Side-chain swaps in a minibinder designed against RnfB

The starting design was a 63-residue, three-helix minibinder modelled against nitrogen fixation protein RnfB from Pseudomonadota. All structures and effects on binding described here were computed predictions, not measurements.

Target: MNALTRRILDALPQTQCTRCGYPDCAGYAAAIAADEAGIDQCPPGGAEGVARLSRLTGQPLRPIDPQFGTEGARMMAVIDEAWCIGCTLCLDACPTDAILGIHKRMHTVIESHCTGCELCIPVCPVDCITLEVATPGKRGWQAWSQAQADQARSRYEAHCRRRQGKEDEPSAAAPPEAAAPDRKRAIVEAALARARAAADSRTDPKARP

Starting design: QHHFTDEEFIDVMAGLLEILLENGGVKEDDDDYSRVIYHMEDFVETGDLEELKKIYEKYKRHQ

The two are predicted to dock like this:
């Protein structure tokens, strides 16, 4: 990574939201440095973000391009715990490790870690994640500090390392391919068996220390 | 767009069944038990949760 790209990346809010059209903030920073992207494609950074990038690149100031979104308050994800099944899909999708998963099938969001990126929402198989305003009346760099951006970047780097290790592990074997009705029944029967095993361990006197 | 493996579906469905059978109280001899199973099979193909949610809310109100 060259020095200009590094300085541009350091000036981004590290929300990792992909609103700019790039896979992450590092990809956007590289595209700016290569003169392939505008400095106006990061709504979370807002007008102050554009001013920072203008100073670094020498490009003239301009407003956030509305095709990428608008500057607004910092949002946070909120999980409906009554309907959460306790899968790990939102935890895996969260780029900044803002979601705690526990054995009880309840997940919760660490408010101070959430960037408002919304990447957890489409992966939830039971649609239990919504958004709430985290910073009413504050937007862009008024709603987000450099220390928060640096922490988000560090969490994203750890997330990427963990995700790479997960891709290297063997996946659970799929059940044998069968006719569609037989396969559906087999999947439901396996789910029933798993659910009954979990219920039995909660009521088994030997499972309590 | 995430494509679920069969193992991921089994985990999701097991979680929903624990919510419906344990928390919601749908018993194996209830008329709605066969509806739960039918809509779990339908969920494998469609991803639709509306009927399962309705069953849960019906039973939760009676607790």
């Amino acid at each position: 990574m060259n020095a200009l790209t590094r300085r541009i990346l350091d000036a981004l809010p590290q929300t990792q939201c992909t609103r700019c059209g790039y896979p992450d903030c590092a990809g956007y920073a590289a595209a700016i440095a290569a003169d392939e992207a505008g400095i106006d494609q990061c709504p979370p950074g807002g007008a102050e973000g554009v001013a920072r990038l203008s100073r670094l690149t020498g490009q003239p100031l301009r407003p956030i391009d509305p095709q990428f979104g608008t500057e607004g308050a910092r949002m946070m994800a909120v999980i409906d715990e009554a309907w959460c099944i306790g899968c790990t899909l939102c935890l895996d999708a969260c780029p900044t490790d803002a979601i705690l998963g526990i054995h009880k099938r309840m997940h919760t969001v660490i408010e101070s870690h959430c960037t408002g990126c919304e990447l957890c929402i489409p992966v939830c198989p039971v649609d239990c994640i919504t958004l709430e305003v985290a910073t009413p009346g504050k937007r862009g760099w008024q709603a987000w500090s450099q220390a928060q951006a640096d922490q988000a970047r560090s969490r994203y780097e750890a997330h990427c390392r963990r995700r790479q290790g997960k891709e290297d592990e063997p996946s659970a074997a799929a059940p044998p391919e069968a006719a569609a009705p037989d396969r559906k029944r087999a999947i439901v029967e396996a789910a029933l068996a798993r659910a009954r095993a979990a219920a039995d361990s909660r009521t088994d006197p030997k499972a309590r220390p | 767009q995430h494509h679920f493996t069969d193992e991921e579906f089994i985990d999701v469905m097991a979680g929903l069944l624990e919510i419906l059978l344990e928390n919601g109280g749908v018993k194996e001899d209830d008329d709605d038990y066969s509806r739960v199973i039918y809509h779990m099979e339908d969920f494998v193909e469609t991803g639709d949760l509306e009927e399962l949610k309705k069953i849960y809310e019906k039973y939760k109100r009676h607790q």

The binder's first two helices lay against a target helix running from Arg183 to Ala199. Binder Ile10, Met13, Ala14 and Leu17 covered its nonpolar face, while binder Asp6, Glu7 and Asp11 paired with its arginines. At a second patch, binder Leu16 and parts of the third helix rested on target Trp83 and Val126. Each candidate was made from, and compared with, the best design so far, called the parent.

(1) With L17Y/L49K swapped in, the design ended up a weaker predicted binder than the parent. Binder Leu17 had sat against target Ala191 and Leu192, and binder Leu49, in the third helix, against target Val126. The candidate could not be placed reliably. A bulky ring may have crowded the first site, or a charge may have suited the second poorly.

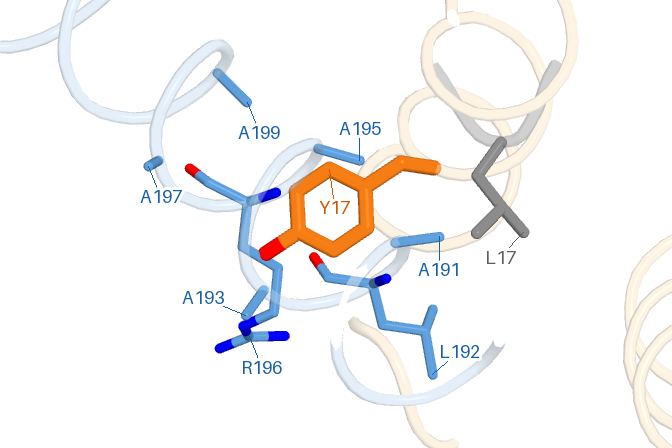
L17Y on the parent's pose, with the old side chain gray, the new one orange and target residues, including Ala191, Leu192 and Ala195, blue. The close-ups each come from a single predicted structure, whose polar contacts are dashed; the description keeps to bonds found in a majority of the models.

(2) E8K/K53E was a predicted regression from the parent. Binder Glu8, in the first helix, had only grazed target Leu89, whereas binder Lys53, in the third, had lain against target Trp83. No dependable binding mode emerged. Lysine's long chain and positive charge suit an aromatic ring better than glutamate does, although either charge reversal could have been responsible.

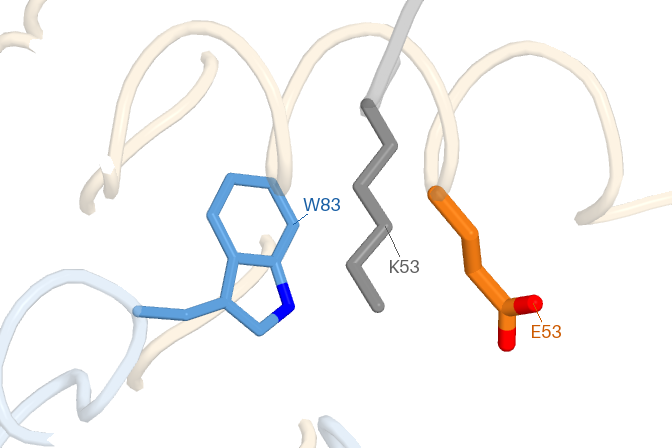
K53E on the parent's pose, beside target Trp83.

(3) In predicted binding, L16R/E41K made the binder inferior to the parent. Binder Leu16 had nestled among target Trp83, Ile85 and Val126, and binder Glu41, in the second helix, had touched target Val188. The new arrangement was uncertain. Burying arginine in a nonpolar patch was plausibly costly, but its effect was not separated from that of E41K.

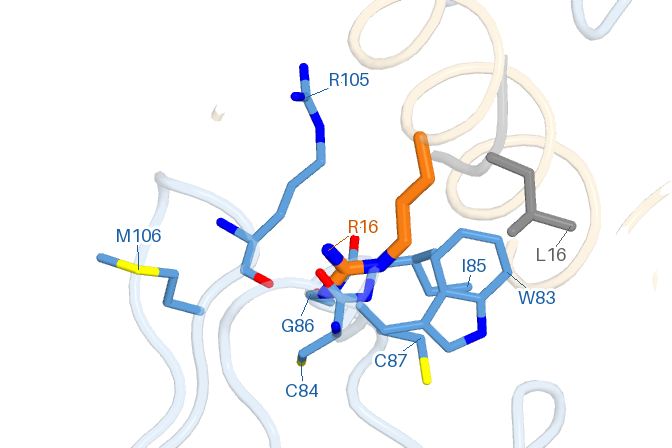
L16R on the parent's pose, near target Trp83, Ile85 and Arg105.

(4) With V44W/K53V applied, predicted binding was reduced. Binder Val44, in the second helix, had met target Lys184 and Ile187, and the candidate found no convincing position. Tryptophan may have been too large there, or valine too short to replace binder Lys53 against target Trp83.

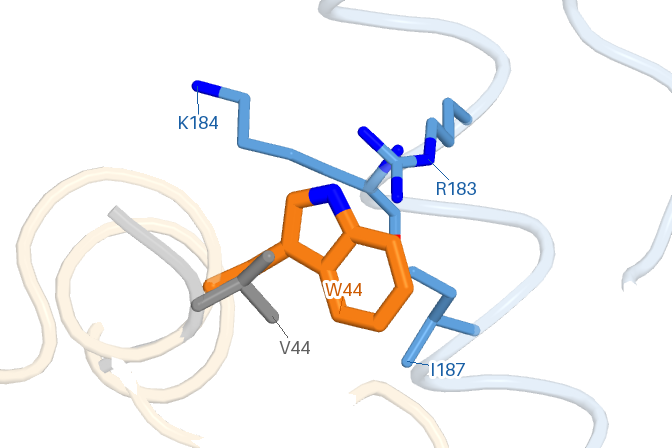
V44W on the parent's pose, with target Arg183, Lys184 and Ile187.

(5) Swapping in L17I/K53Y gave a weaker predicted binder. The parent's contacts, binder Leu17 with target Ala191 and Leu192 and binder Lys53 with target Trp83, gave way to an uncertain placement. Isoleucine remains nonpolar and tyrosine can stack on tryptophan, so the contacts offered no clear explanation.

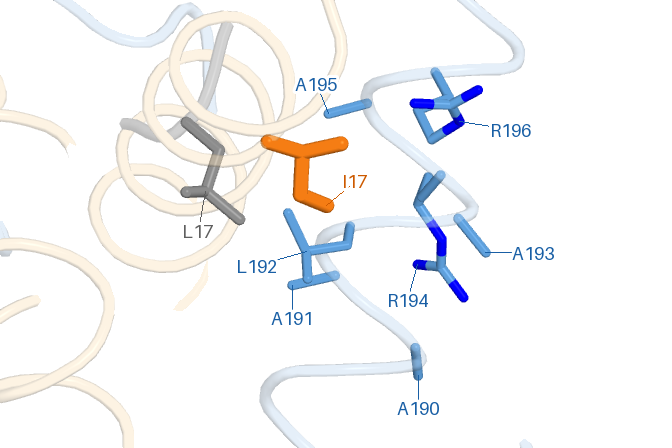
L17I on the parent's pose, near target Ala191, Leu192 and Ala195.

(6) E41A/F43Y, both in the second helix, marked a step back in computed binding. Binder Glu41 had leaned on target Val188, binder Phe43 had just brushed target Pro125, and the new contacts could not be established. Alanine may have sacrificed packing and a useful charge near a basic target helix, though the added tyrosine hydroxyl could also have contributed.

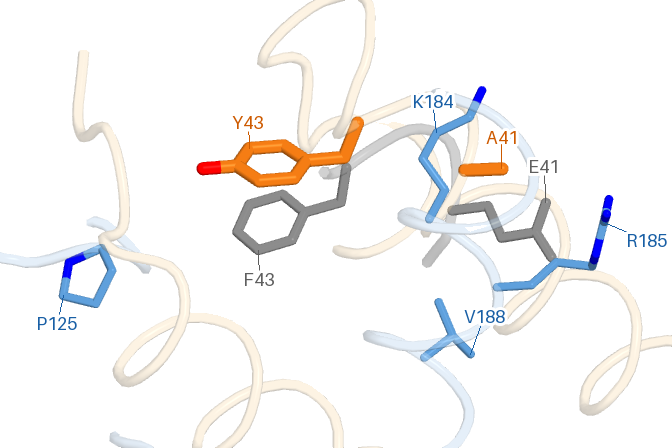
E41A/F43Y on the parent's pose, with target Pro125, Lys184, Arg185 and Val188.

(7) In terms of modelled binding, S34D made the binder superior to the parent. Neither serine nor aspartate at this second-helix position held a steady contact with the target, although binder Ala14 gained one with target Ala195. The benefit was presumably indirect, perhaps a longer-range attraction to the target's basic residues. This candidate became the parent.

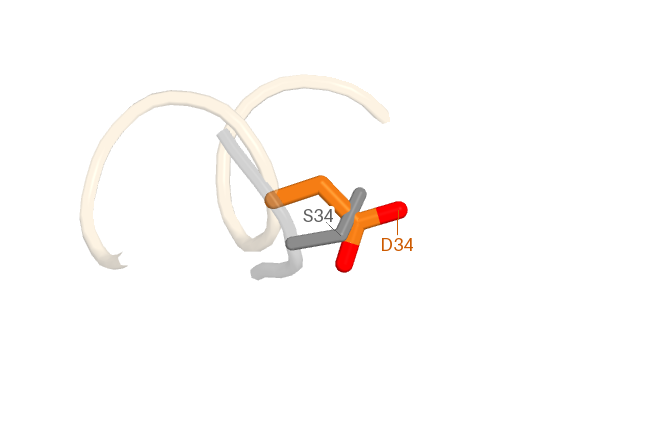
S34D, with no target residue close enough to be drawn.

(8) With I10D/M13I applied, predicted binding was greatly reduced. Binder Ile10 had fitted among target Ile187, Ala190, Ala191 and Arg194, and binder Met13 against target Ile187 and Val188. No trustworthy complex was obtained. Aspartate is costly to bury and probably disrupted this nonpolar seam, but losing methionine's flexible reach may also have mattered.

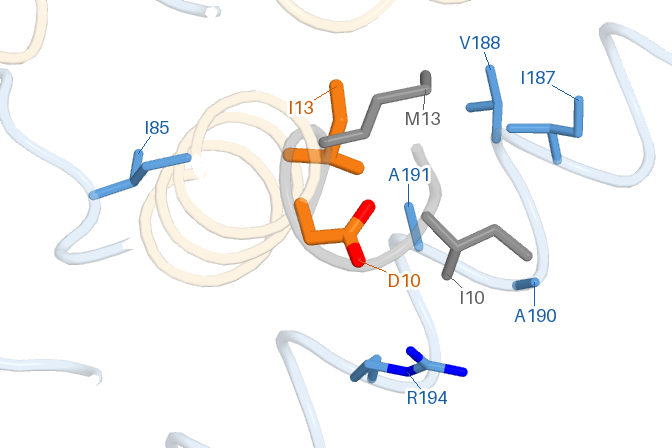
I10D/M13I on the parent's pose, near target Ile187, Val188, Ala191 and Arg194.

(9) Once E18R/G24N was swapped into the first helix, the design ended up a far stronger predicted binder. Binder Glu18 had touched target Ala195 and formed a salt bridge with target Arg202, whereas its arginine replacement only skimmed target Ala195 and Ala198. Binder Gly24 had made no lasting contact, but Asn24 lay against target Ile102 and Arg105 and hydrogen-bonded to the latter. The binder also shifted: its Met13, Leu20 and Glu22 gained contacts with target Ala191, Leu100 and Ala195, respectively, while its Phe4 left target Leu89 and its Val12 left target Ile85 and Pro125. The asparagine may have anchored the binder to the target loop, and losing the old salt bridge may have freed it to move. Neither swap was tested alone, and both were carried forward in the new parent.

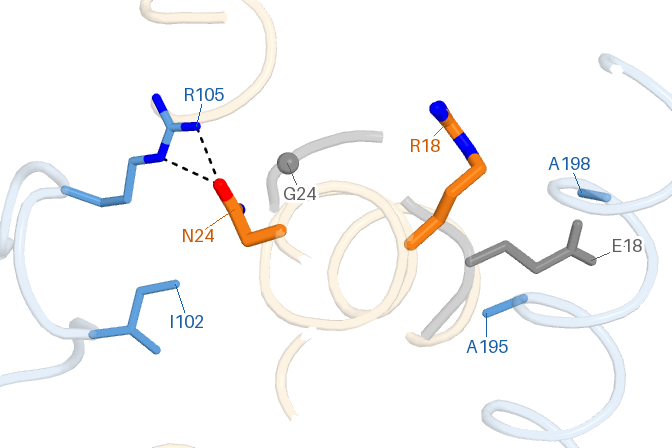
E18R/G24N, with the old binder laid onto the new pose, near target Ile102, Arg105, Ala195 and Ala198.

(10) E22L was a large predicted regression from the parent. Binder Glu22, in the first helix, had rested on target Ala195 and Arg196 and formed a salt bridge with the arginine. With leucine, the binder had no well-defined position. Leucine offers similar bulk without the charge, which suggested that the ion pair mattered.

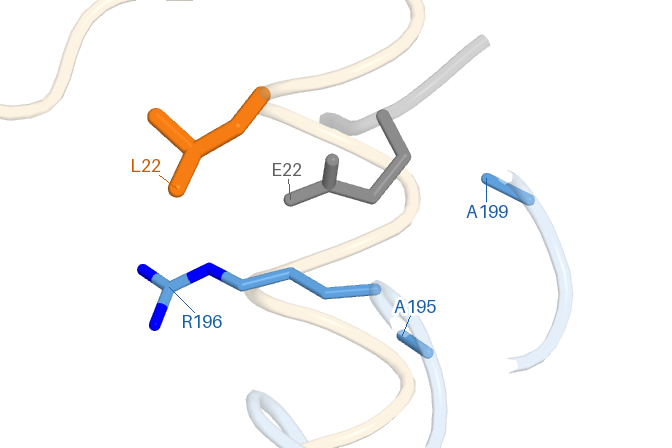
E22L on the parent's pose, with target Ala195, Arg196 and Ala199.

(11) In expected binding, D11I left the binder far inferior to the parent. Binder Asp11 had formed a salt bridge with target Arg194, and the candidate could not be positioned with confidence. Isoleucine cannot balance arginine's charge, so this edge of the nonpolar face appeared to call for an acid.

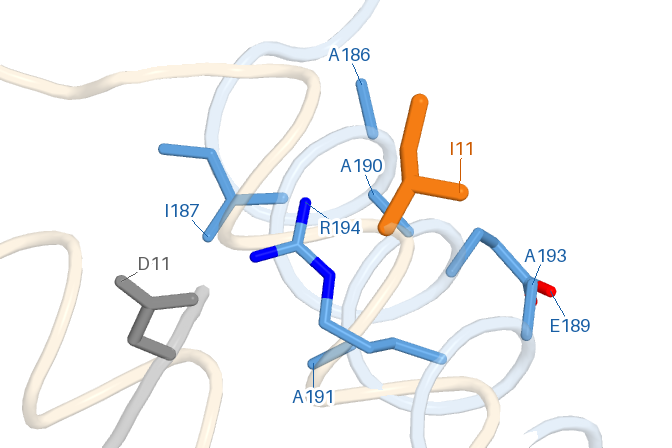
D11I on the parent's pose, near target Ala190, Ala191 and Arg194.

(12) With I55V applied, predicted binding was roughly maintained. Binder Ile55, in the third helix, had pressed against target Thr108 and Ile110, while the smaller valine touched these and target Leu100 only lightly. Binder Lys58 gained contact with target Thr108 and a hydrogen bond to the backbone of target Val109, and binder Tyr59 met target Leu100, but binder Asp31 lost its salt bridge with target Lys166. The changes may have cancelled out, and the parent was retained.

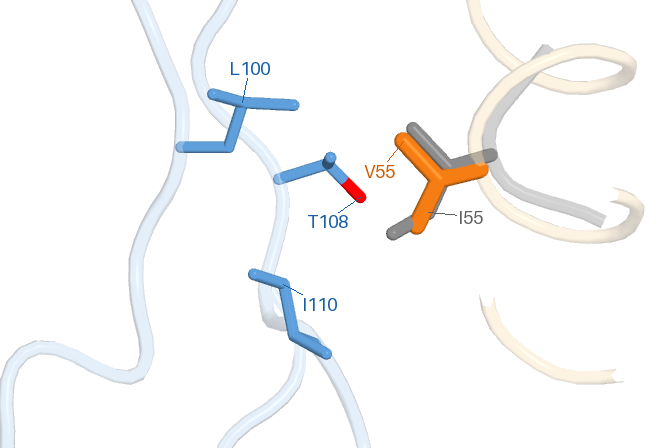
I55V, with target Leu100, Thr108 and Ile110.

(13) Swapping in L17K/D32V produced a much weaker predicted binder. Binder Leu17 had covered target Ala191 and Leu192. Binder Asp32, in the second helix, had lain against target Ile102 and His103, hydrogen-bonding to the histidine's backbone and side chain. No reliable pose remained. Either a charge on the nonpolar face or the removal of a hydrogen-bonding side chain could have accounted for the loss.

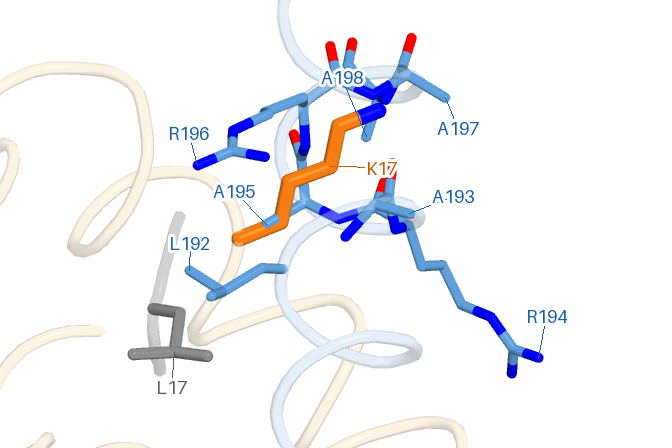
L17K on the parent's pose, near target Leu192, Ala195 and Arg196.

(14) E7Y brought essentially no predicted change from the parent. Binder Glu7 had formed a salt bridge with target Arg194, whereas tyrosine made no persistent contact, and binder Ile10 also lost touch with that arginine. This bridge therefore seemed dispensable, perhaps because binder Asp11 served the same partner. The swap was not kept.

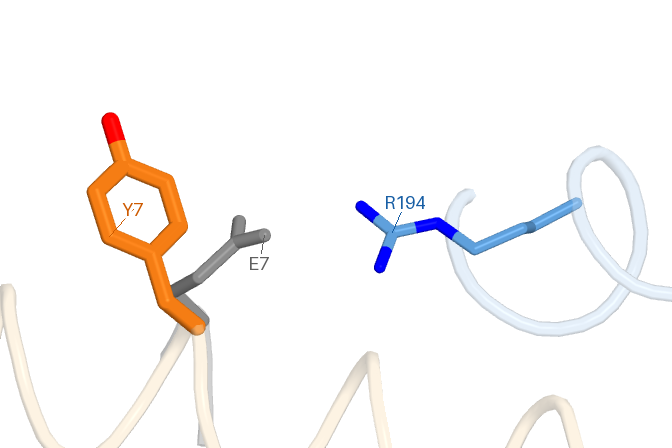
E7Y, with target Arg194.

(15) In predicted binding, L17I/E45D put the binder on par with the parent. Binder Ile17 kept leucine's contacts with target Ala191 and Leu192 and added target Ala195. In the second helix, binder Asp45 preserved glutamate's salt bridge with target Lys184 and also rested against it, while elsewhere binder Tyr59 gained contact with target Leu100. Both swaps conserved the local chemistry, and neither was carried forward. The tolerance of isoleucine pointed toward K53Y as the liability in candidate 5, although the parent and pose had since changed.

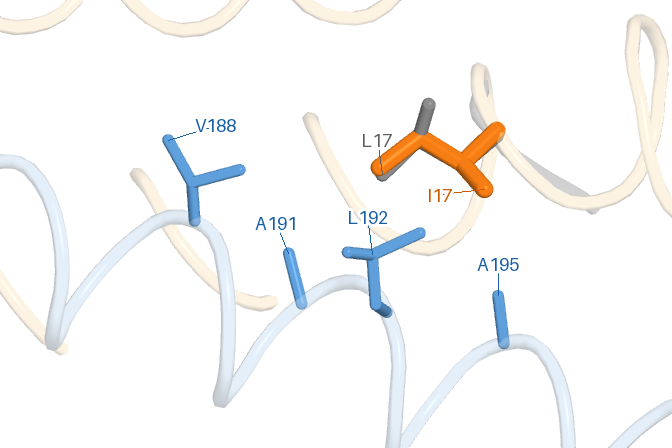
L17I, with target Val188, Ala191, Leu192 and Ala195.

The best design was candidate 9, which carried E18R/G24N/S34D and was predicted to bind far better than the starting design, with a confidently modelled interface.

Final design: QHHFTDEEFIDVMAGLLRILLENNGVKEDDDDYDRVIYHMEDFVETGDLEELKKIYEKYKRHQ

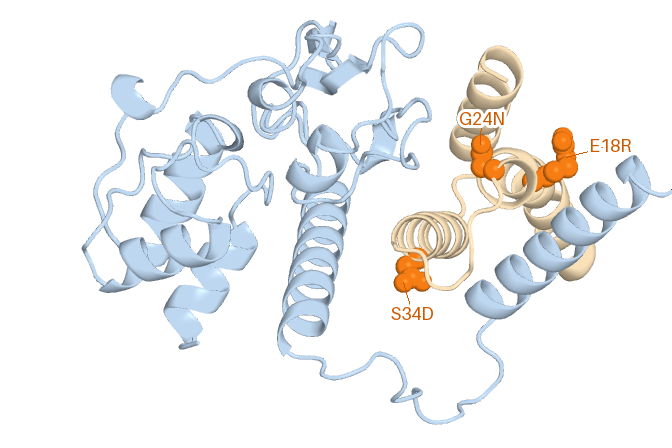
The final complex, with the target pale blue, the binder pale orange and the side chains of E18R/G24N/S34D as orange spheres.

Overall, the predictions favored nonpolar side chains at binder positions 10, 13, 14, 17, 37, 40 and 44, facing target Ile187, Val188, Ala191 and Leu192. Around this seam they favored acids, most clearly binder Asp11 against target Arg194 and binder Glu22 against target Arg196. Small polar residues, binder Asn24 and Asp32, hydrogen-bonded to the target loop at Arg105 and His103, although neither was tested alone. Binder Arg18 came with Asn24, and binder Asp34 helped without a steady contact. The final model also set binder His39, Phe43, Ile55 and Tyr59 against the target surface formed by Leu100, Met106, Thr108 and Ile110.

The predictions tolerated tyrosine at binder position 7 and, in the final background, conservative swaps at 17, 45 and 55. They disfavored replacing the acids at 11 or 22 with nonpolar residues and, on the weaker evidence of paired swaps, putting charges or large aromatic rings into the nonpolar seam.